The target is a Rieske domain-containing protein from Desulfobulbales, and the sequence used may cover just one domain of it.

Target sequence: MSTKFSRRSLLAWLGGLALALPLFRFIGFKVPRKPIYIEIHKSAPTNGVIVNSNFILFDKDDSCWALSRKCTHLGCKLNYLEEMDILECPCHQSKFNSTTGAVIEGPAKKPLQFYTVEKRDNDPLYVVTI

The site on the target combines strand residues (K60, S63, W65, D85, N97, A102, V103 and I104) with loop residues (D61, D62, T99, T100 and F114). The binder is a nanobody, numbered sequentially along its chain rather than by an antibody scheme. All structures and outcomes here are predictions, with no binding measurements behind them.

Starting nanobody: QVQLQESGGGLVQAGGSLRLSCAASGRIPSNLIVGWFRQAPGKEREFVAAVLRNSPHTYYADSVKGRFTISRDNAKNTVFLQMNSLKPEDTAVYYCAGKRPGGGIVEAENYDYWGKGTQVTVSS

Computed backbone of the complex, before any changes:
Amino acid sequence: MSTKFSRRSLLAWLGGLALALPLFRFIGFKVPRKPIYIEIHKSAPTNGVIVNSNFILFDKDDSCWALSRKCTHLGCKLNYLEEMDILECPCHQSKFNSTTGAVIEGPAKKPLQFYTVEKRDNDPLYVVTI
Amino acid sequence: QVQLQESGGGLVQAGGSLRLSCAASGRIPSNLIVGWFRQAPGKEREFVAAVLRNSPHTYYADSVKGRFTISRDNAKNTVFLQMNSLKPEDTAVYYCAGKRPGGGIVEAENYDYWGKGTQVTVSS
């Protein structure tokens, strides 16, 4: 006795899958977050560092980058410690490298987020995308 | 504008050691980040270790921590990867890569300068 999965049953499964596939795409689709542009109308001081409420911008050695001030442990706002050239969380003293955003010392385990920086010849002198 | 050249690859027995070198030339930024990546056949390129030119901090993938040591000689513009306690799963083409600040250090797509790679084969 041959119990054949009928072509009708196979077509029903394929039909069900065909209806489900578009739904899975919509369920998994995320609306892109609108970028926020922060204009900076001043040049960096001698130390090459501009502190903003959301980020710290570095303009050093022909390189320009910005790191989020949000600690990856619990979200406390990071301070820049100039003499050590690190970002430090005041809540639990996680430490982050100012060039790479990488964790130097926990309890944080994940690196800091970078923001895109556009350096310009004319005002606004920097545009940071967060 | 930065050229990277790896050397030191080869065949070594499991448990053995190998030292890779990455010589940098051209216009080398003072803040250059140099990383090592490896690619085994059929696998994606994965991060191994990184060091900054102007900082003592070093970074390692969990899979190599305690066995590999990255170091640098800025006078010679050379970065080294000392690989100890080698295992067959360390077999791969090892690439030296360089980047400027402005992105994470473990993602290969953030690196702008690449060497040609050097084969490391660890026999059981």
């Amino acid at each position: 006795m041959s119990t054949k999965f009928s072509r009708r049953s196979l077509l029903a499964w394929l039909g069900g899958l065909a209806l489900a596939l578009p739904l899975f795409r919509f369920i998994g689709f995320k609306v892109p977050r609108k970028p926020i542009y922060i204009e900076i109308h001043k040049s960096a001081p001698t130390n090459g560092v501009i502190v903003n409420s959301n980020f710290i911008l570095f303009d050093k050695d022909d390189s320009c980058w910005a790191l989020s001030r949000k600690c990856t442990h619990l979200g406390c706002k990071l301070n820049y410690l100039e003499e050590m050239d690190i970002l430090e969380c005041p809540c639990h003293q996680s430490k982050f490298n100012s060039t790479t955003g990488a964790v130097i010392e926990g309890p944080a385990k994940k690196p800091l987020q970078f923001y895109t920086v556009e350096k310009r010849d004319n005002d606004p002198l920097y545009v940071v995308t967060i | 504008q930065v050229q990277l050249q790896e050397s030191g690859g080869g065949l070594v027995q499991a448990g053995g050691s190998l030292r890779l070198s990455c010589a940098a030339s051209g216009r080398i930024p003072s803040n250059l980040i140099v990383g090592w990546f490896r690619q085994a056949p059929g696998k994606e390129r994965e991060f191994v270790a990184a060091v900054l030119r102007n900082s003592p901090h070093t970074y390692y993938a969990d899979s190599v921590k305690g066995r590999f040591t990255i170091s640098r000689d800025n006078a010679k513009n050379t970065v080294f990867l000392q690989m100890n306690s080698l295992k067959p799963e360390d077999t791969a083409v090892y690439y030296c890569a360089g980047k400027r600040p402005g992105g994470g250090i473990v993602e290969a797509e953030n690196y702008d300068y690449w060497g040609k790679g050097t084969q490391v084969t660890v026999s059981s």

At the start, S30 and N31 in CDR1 hydrogen-bond to target D61 and S63 respectively, and I33 rests on target T100. CDR2 meets the target through L52, H57 and Y59, and CDR3 through R100, P101 and I105.

The first variant, N54S in CDR2, weakens the modelled interaction. The asparagine only grazes target D61, and with the shorter serine the nanobody cannot be placed with confidence. So faint a contact does little to explain the loss.

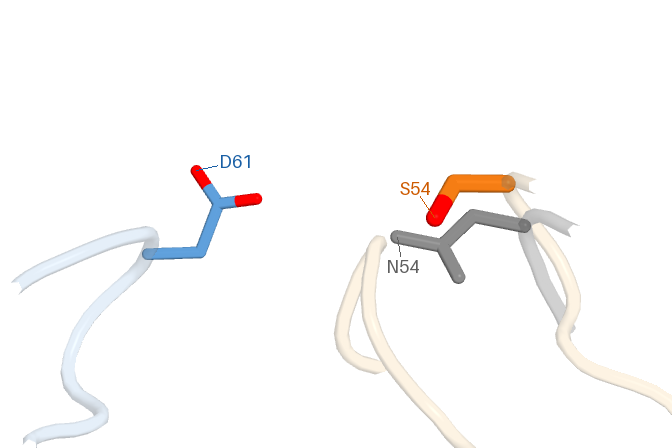
N54S beside target D61, with the old side chain in gray, the new one in orange and target residues in blue. Each close-up shows one of several predicted models, with close polar atoms joined by dashes; the text counts only contacts that most of the models share.

With I105N in CDR3, the modelled interaction gets much weaker. The isoleucine lies against target T100, whereas the asparagine variant has no reliable pose. A polar amide is probably a poor substitute for a branched hydrocarbon next to the threonine's methyl group.

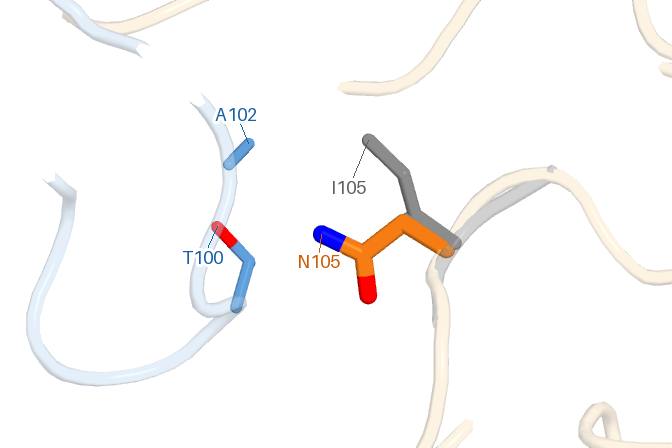
I105N, overlaid on the earlier design's pose, with target T100 and A102.

L52Y in CDR2 makes the predicted interaction far weaker. The leucine sits against target T99 and T100, and with tyrosine the placement becomes uncertain. There may be too little room beside this loop for an aromatic ring.

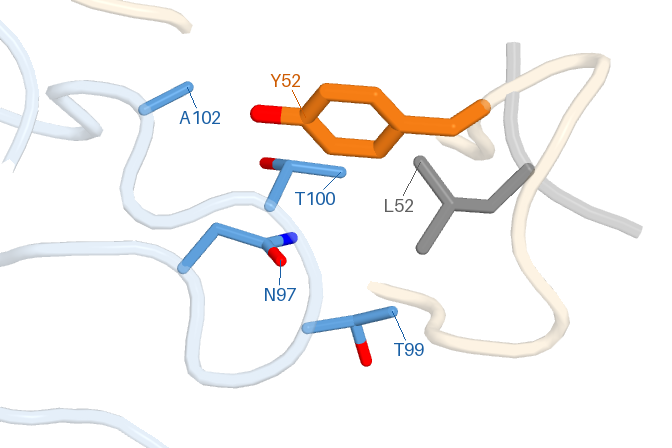
L52Y with target N97, T99, T100 and A102.

The modelled interaction weakens with N31H/I105H. The pair replaces the asparagine that bonds to target S63 and the isoleucine that covers target T100, and no dependable pose results. The effects of the two histidines cannot be separated here.

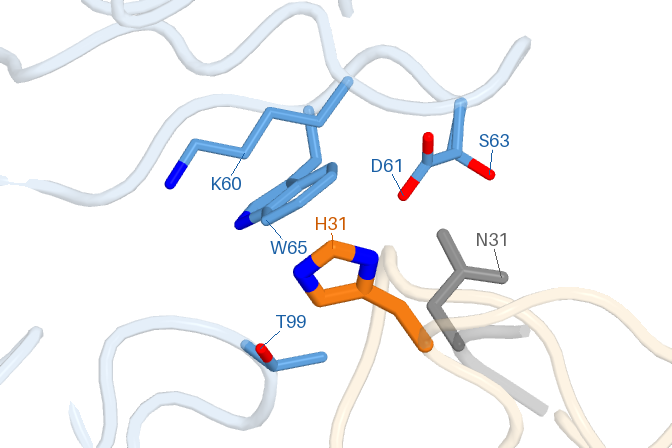
N31H with target K60, D61, S63, W65 and T99.

R100G in CDR3 gives a much weaker modelled interaction. The arginine hydrogen-bonds to target S63 and the backbone of target D62, while the glycine variant finds no clear position. Losing the side chain, and perhaps loosening the loop, could account for this.

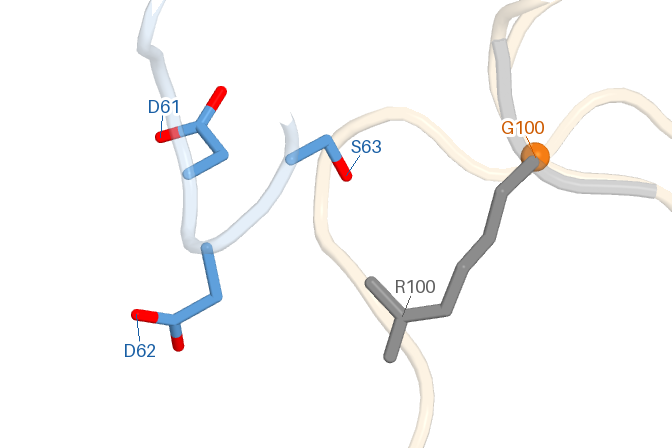
R100G with target D61, D62 and S63.

R100L also weakens the predicted interaction sharply. Leucine keeps some bulk but has no side-chain hydrogen-bond donor, and the pose is again unresolved. Together with the glycine result, this suggests that the target's acidic D61–D62 turn suits a long, positively charged donor.

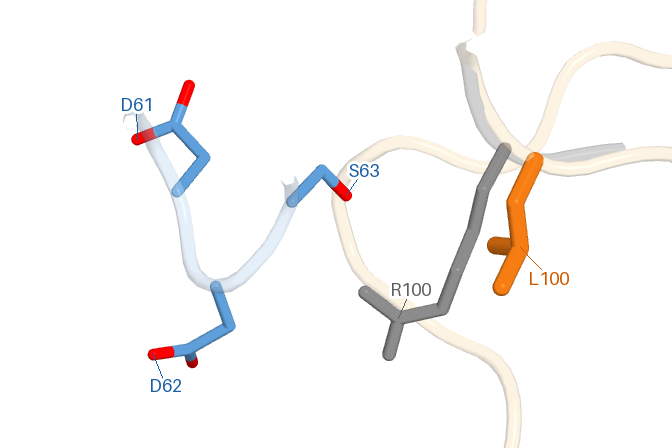
R100L with target D61, D62 and S63.

For S30D in CDR1, the modelled interaction is far weaker. The serine hydrogen-bonds to target D61, and the aspartate variant cannot be positioned reliably. Replacing a hydroxyl with a negative charge next to another aspartate probably turns attraction into repulsion.

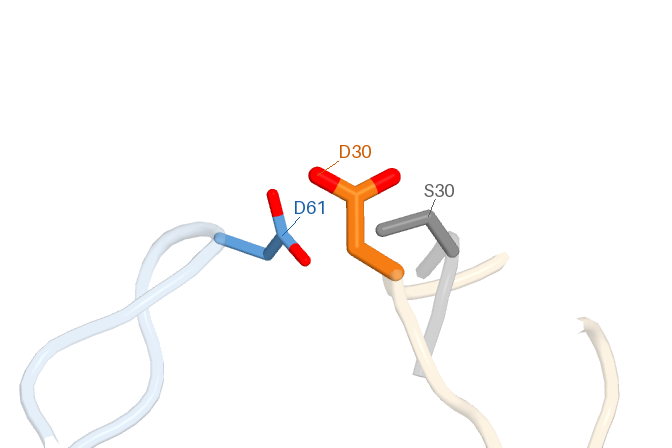
S30D, overlaid on the earlier design's pose, with target D61.

N54S/K99M strengthens the modelled interaction and becomes the best design so far. The contacts do not show why: S54 gives up the asparagine's faint touch on target D61, binder position 99 in CDR3 has no consistent contact as lysine or methionine, and binder Y59 loses a hydrogen bond to target T100. Since N54S alone was unfavorable, K99M is implicated, by itself or in combination, perhaps through the shape of CDR3. Both changes are carried forward.

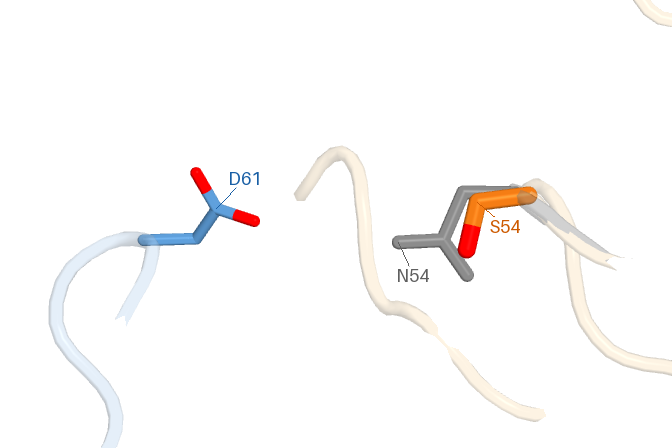
N54S with target D61.

Adding G102R in CDR3 leaves the modelled interaction much weaker. The glycine just brushes target W65 and F114, and the arginine variant has no trustworthy pose. A long charged side chain may not fit beside these aromatic rings, or the loop may need glycine's flexibility.

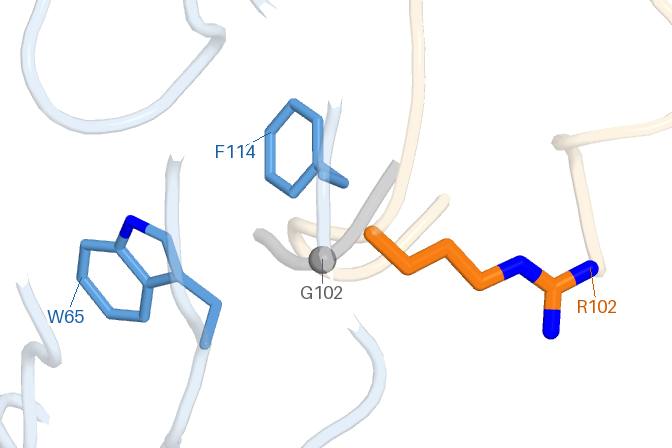
G102R with target W65 and F114.

P56D/H57I in CDR2 brings a large drop in the predicted interaction. The proline has no lasting target contact, but the histidine lies on target I104, and the variant cannot be placed confidently. Either the loss of that ring or a change in loop shape without the proline could be responsible.

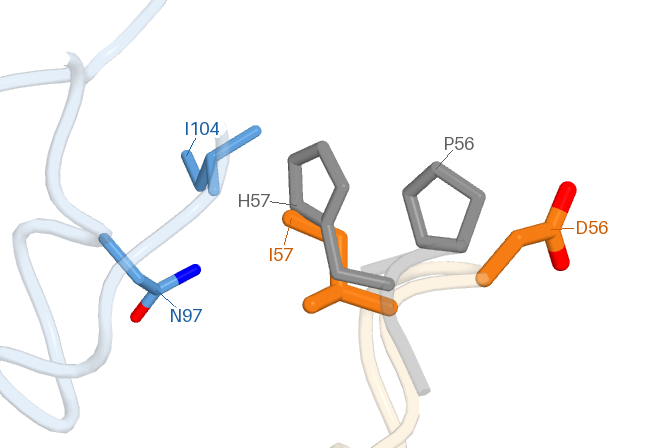
P56D/H57I with target N97 and I104.

The modelled interaction gets far weaker with Y59R/G102F. Binder Y59 hydrogen-bonds to target N97 and leans on target A102, while binder G102 skims target W65 and F114. The new pair yields no reliable pose. The loss fits the idea that binder position 102 should stay small, though removing the tyrosine could explain it equally well.

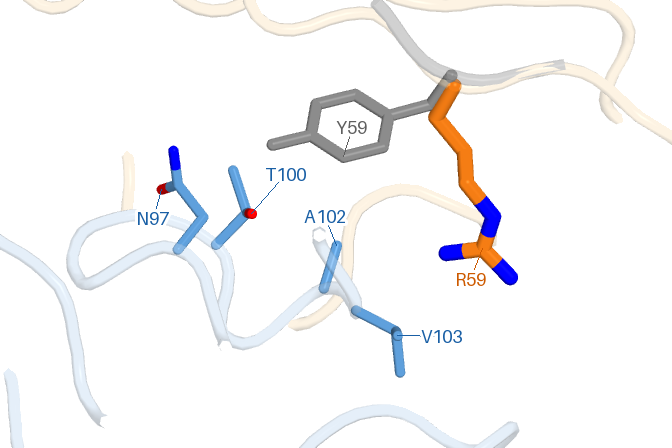
Y59R, overlaid on the earlier design's pose, with target N97, T100, A102 and V103.

R100L/I105L greatly weakens the modelled interaction. In the best design so far, binder R100 only brushes target S63 and binder I105 still covers target T100. With two leucines the pose is uncertain. R100L was already costly alone, so this says little about leucine at position 105.

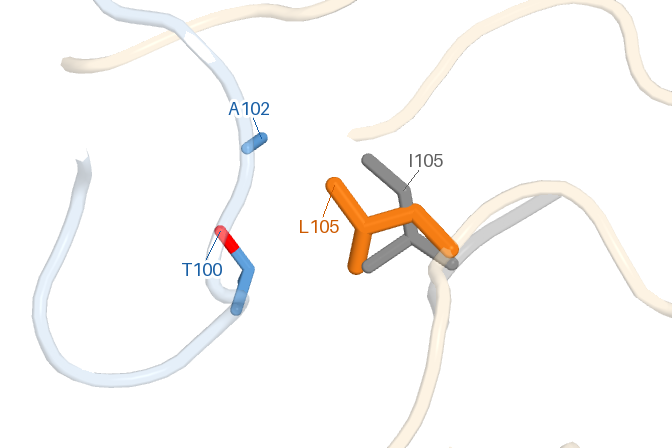
I105L, overlaid on the earlier design's pose, with target T100 and A102.

After P101D in CDR3, the predicted interaction is much weaker. The proline nestles against target W65 and T99, and the aspartate variant has no well-defined placement. A charged group is probably ill suited to the tryptophan's surface, and the loop also loses proline's rigidity.

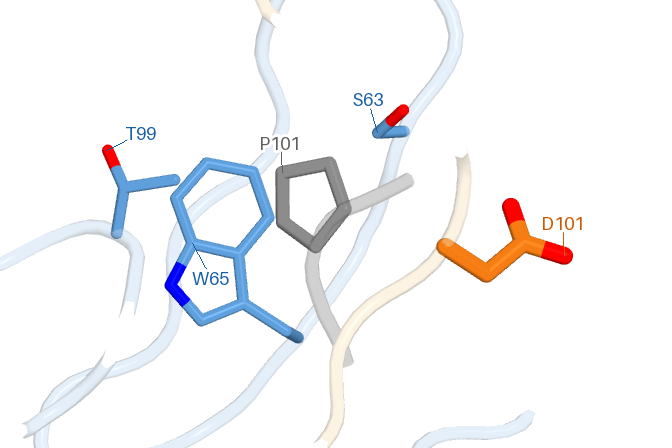
P101D, overlaid on the earlier design's pose, with target S63, W65 and T99.

M99K/R100L makes the modelled interaction far weaker. The methionine has no regular target contact and the arginine only grazes target S63, so the contacts hardly explain why the pose becomes unreliable. The pair undoes K99M and repeats an unfavorable change, and a positive charge one position earlier does not appear to stand in for the arginine.

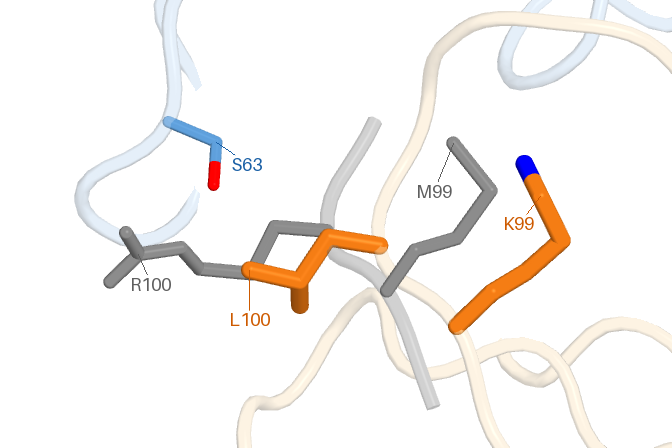
M99K/R100L with target S63.

With L52A, the modelled interaction gets much stronger, and this becomes the best design so far. The alanine only lightly touches target T99 and T100, where the leucine pressed against both, but new contacts appear elsewhere. Binder N31 hydrogen-bonds to the backbone of target K60, binder I33 reaches target T99, and binder S55 hydrogen-bonds to target N97. Read alongside L52Y, this suggests that a small side chain lets neighboring residues settle onto the target.

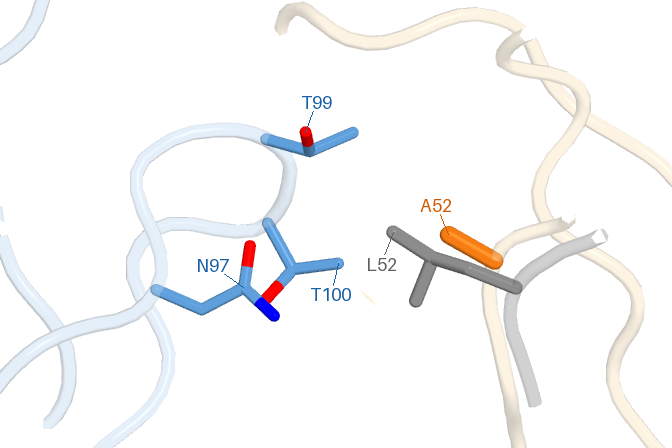
L52A with target N97, T99 and T100.

N31H strengthens the modelled interaction and is kept. The asparagine's hydrogen bonds to target S63 and the K60 backbone give way to a histidine ring lying against target K60, W65 and T99, and binder S54 gains a hydrogen bond to target T99. The broader ring seems to fill this spot better. The earlier loss with N31H/I105H may therefore reflect I105H, or the different residues then present at binder positions 52, 54 and 99.

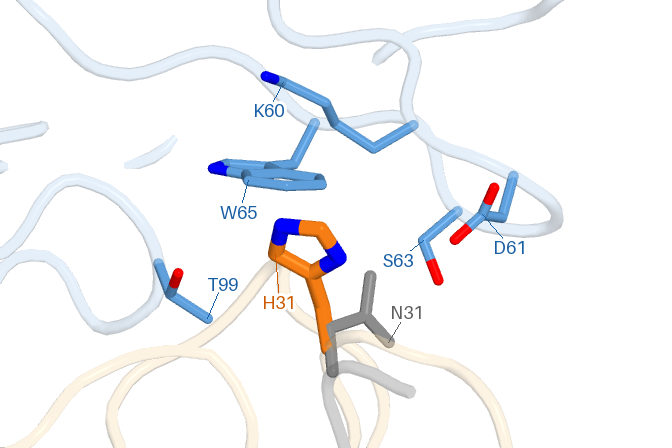
N31H with target K60, D61, S63, W65 and T99.

The best design overall carries N31H/L52A/N54S/K99M. Its modelled interaction is far stronger than that of the starting nanobody, and its interface is predicted with confidence.

Final nanobody: QVQLQESGGGLVQAGGSLRLSCAASGRIPSHLIVGWFRQAPGKEREFVAAVARSSPHTYYADSVKGRFTISRDNAKNTVFLQMNSLKPEDTAVYYCAGMRPGGGIVEAENYDYWGKGTQVTVSS

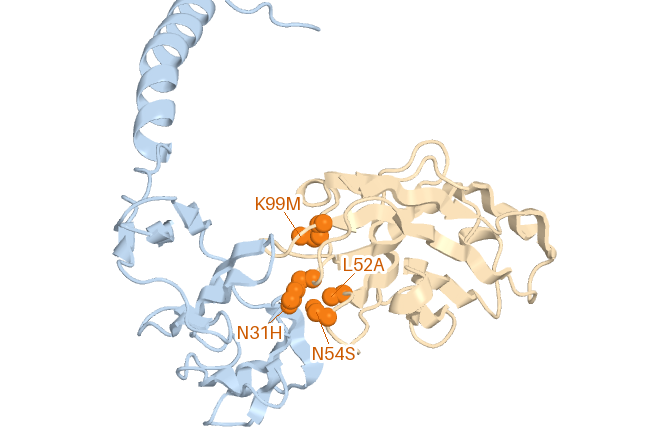
The whole final complex, with the target in pale blue, the binder in pale orange and the side chains that differ from the start as orange spheres.

The predictions favor a binder that fits closely around the target's T99–T100 loop. That means a small residue at binder position 52, with I33 and I105 providing nonpolar cover and S54 bonding to target T99. Around target W65 they favor the rings of binder H31 and P101, with glycine retained at position 102. Methionine at binder position 99 is favored together with S54, although it makes no steady contact.

At the target's acidic turn, the predictions favor hydrogen-bond donors: binder S30 for D61 and binder R100 for the D62 backbone. On the other side of the site, binder S55 and Y59 bond to target N97, Y59 also rests on target A102, and binder H57 covers target I104, though none of these three was changed alone. The changes to avoid in the binder, as modelled, are aspartate at 30 or 101, a bulky residue at 52 or 102, a polar replacement for I105, and loss of R100.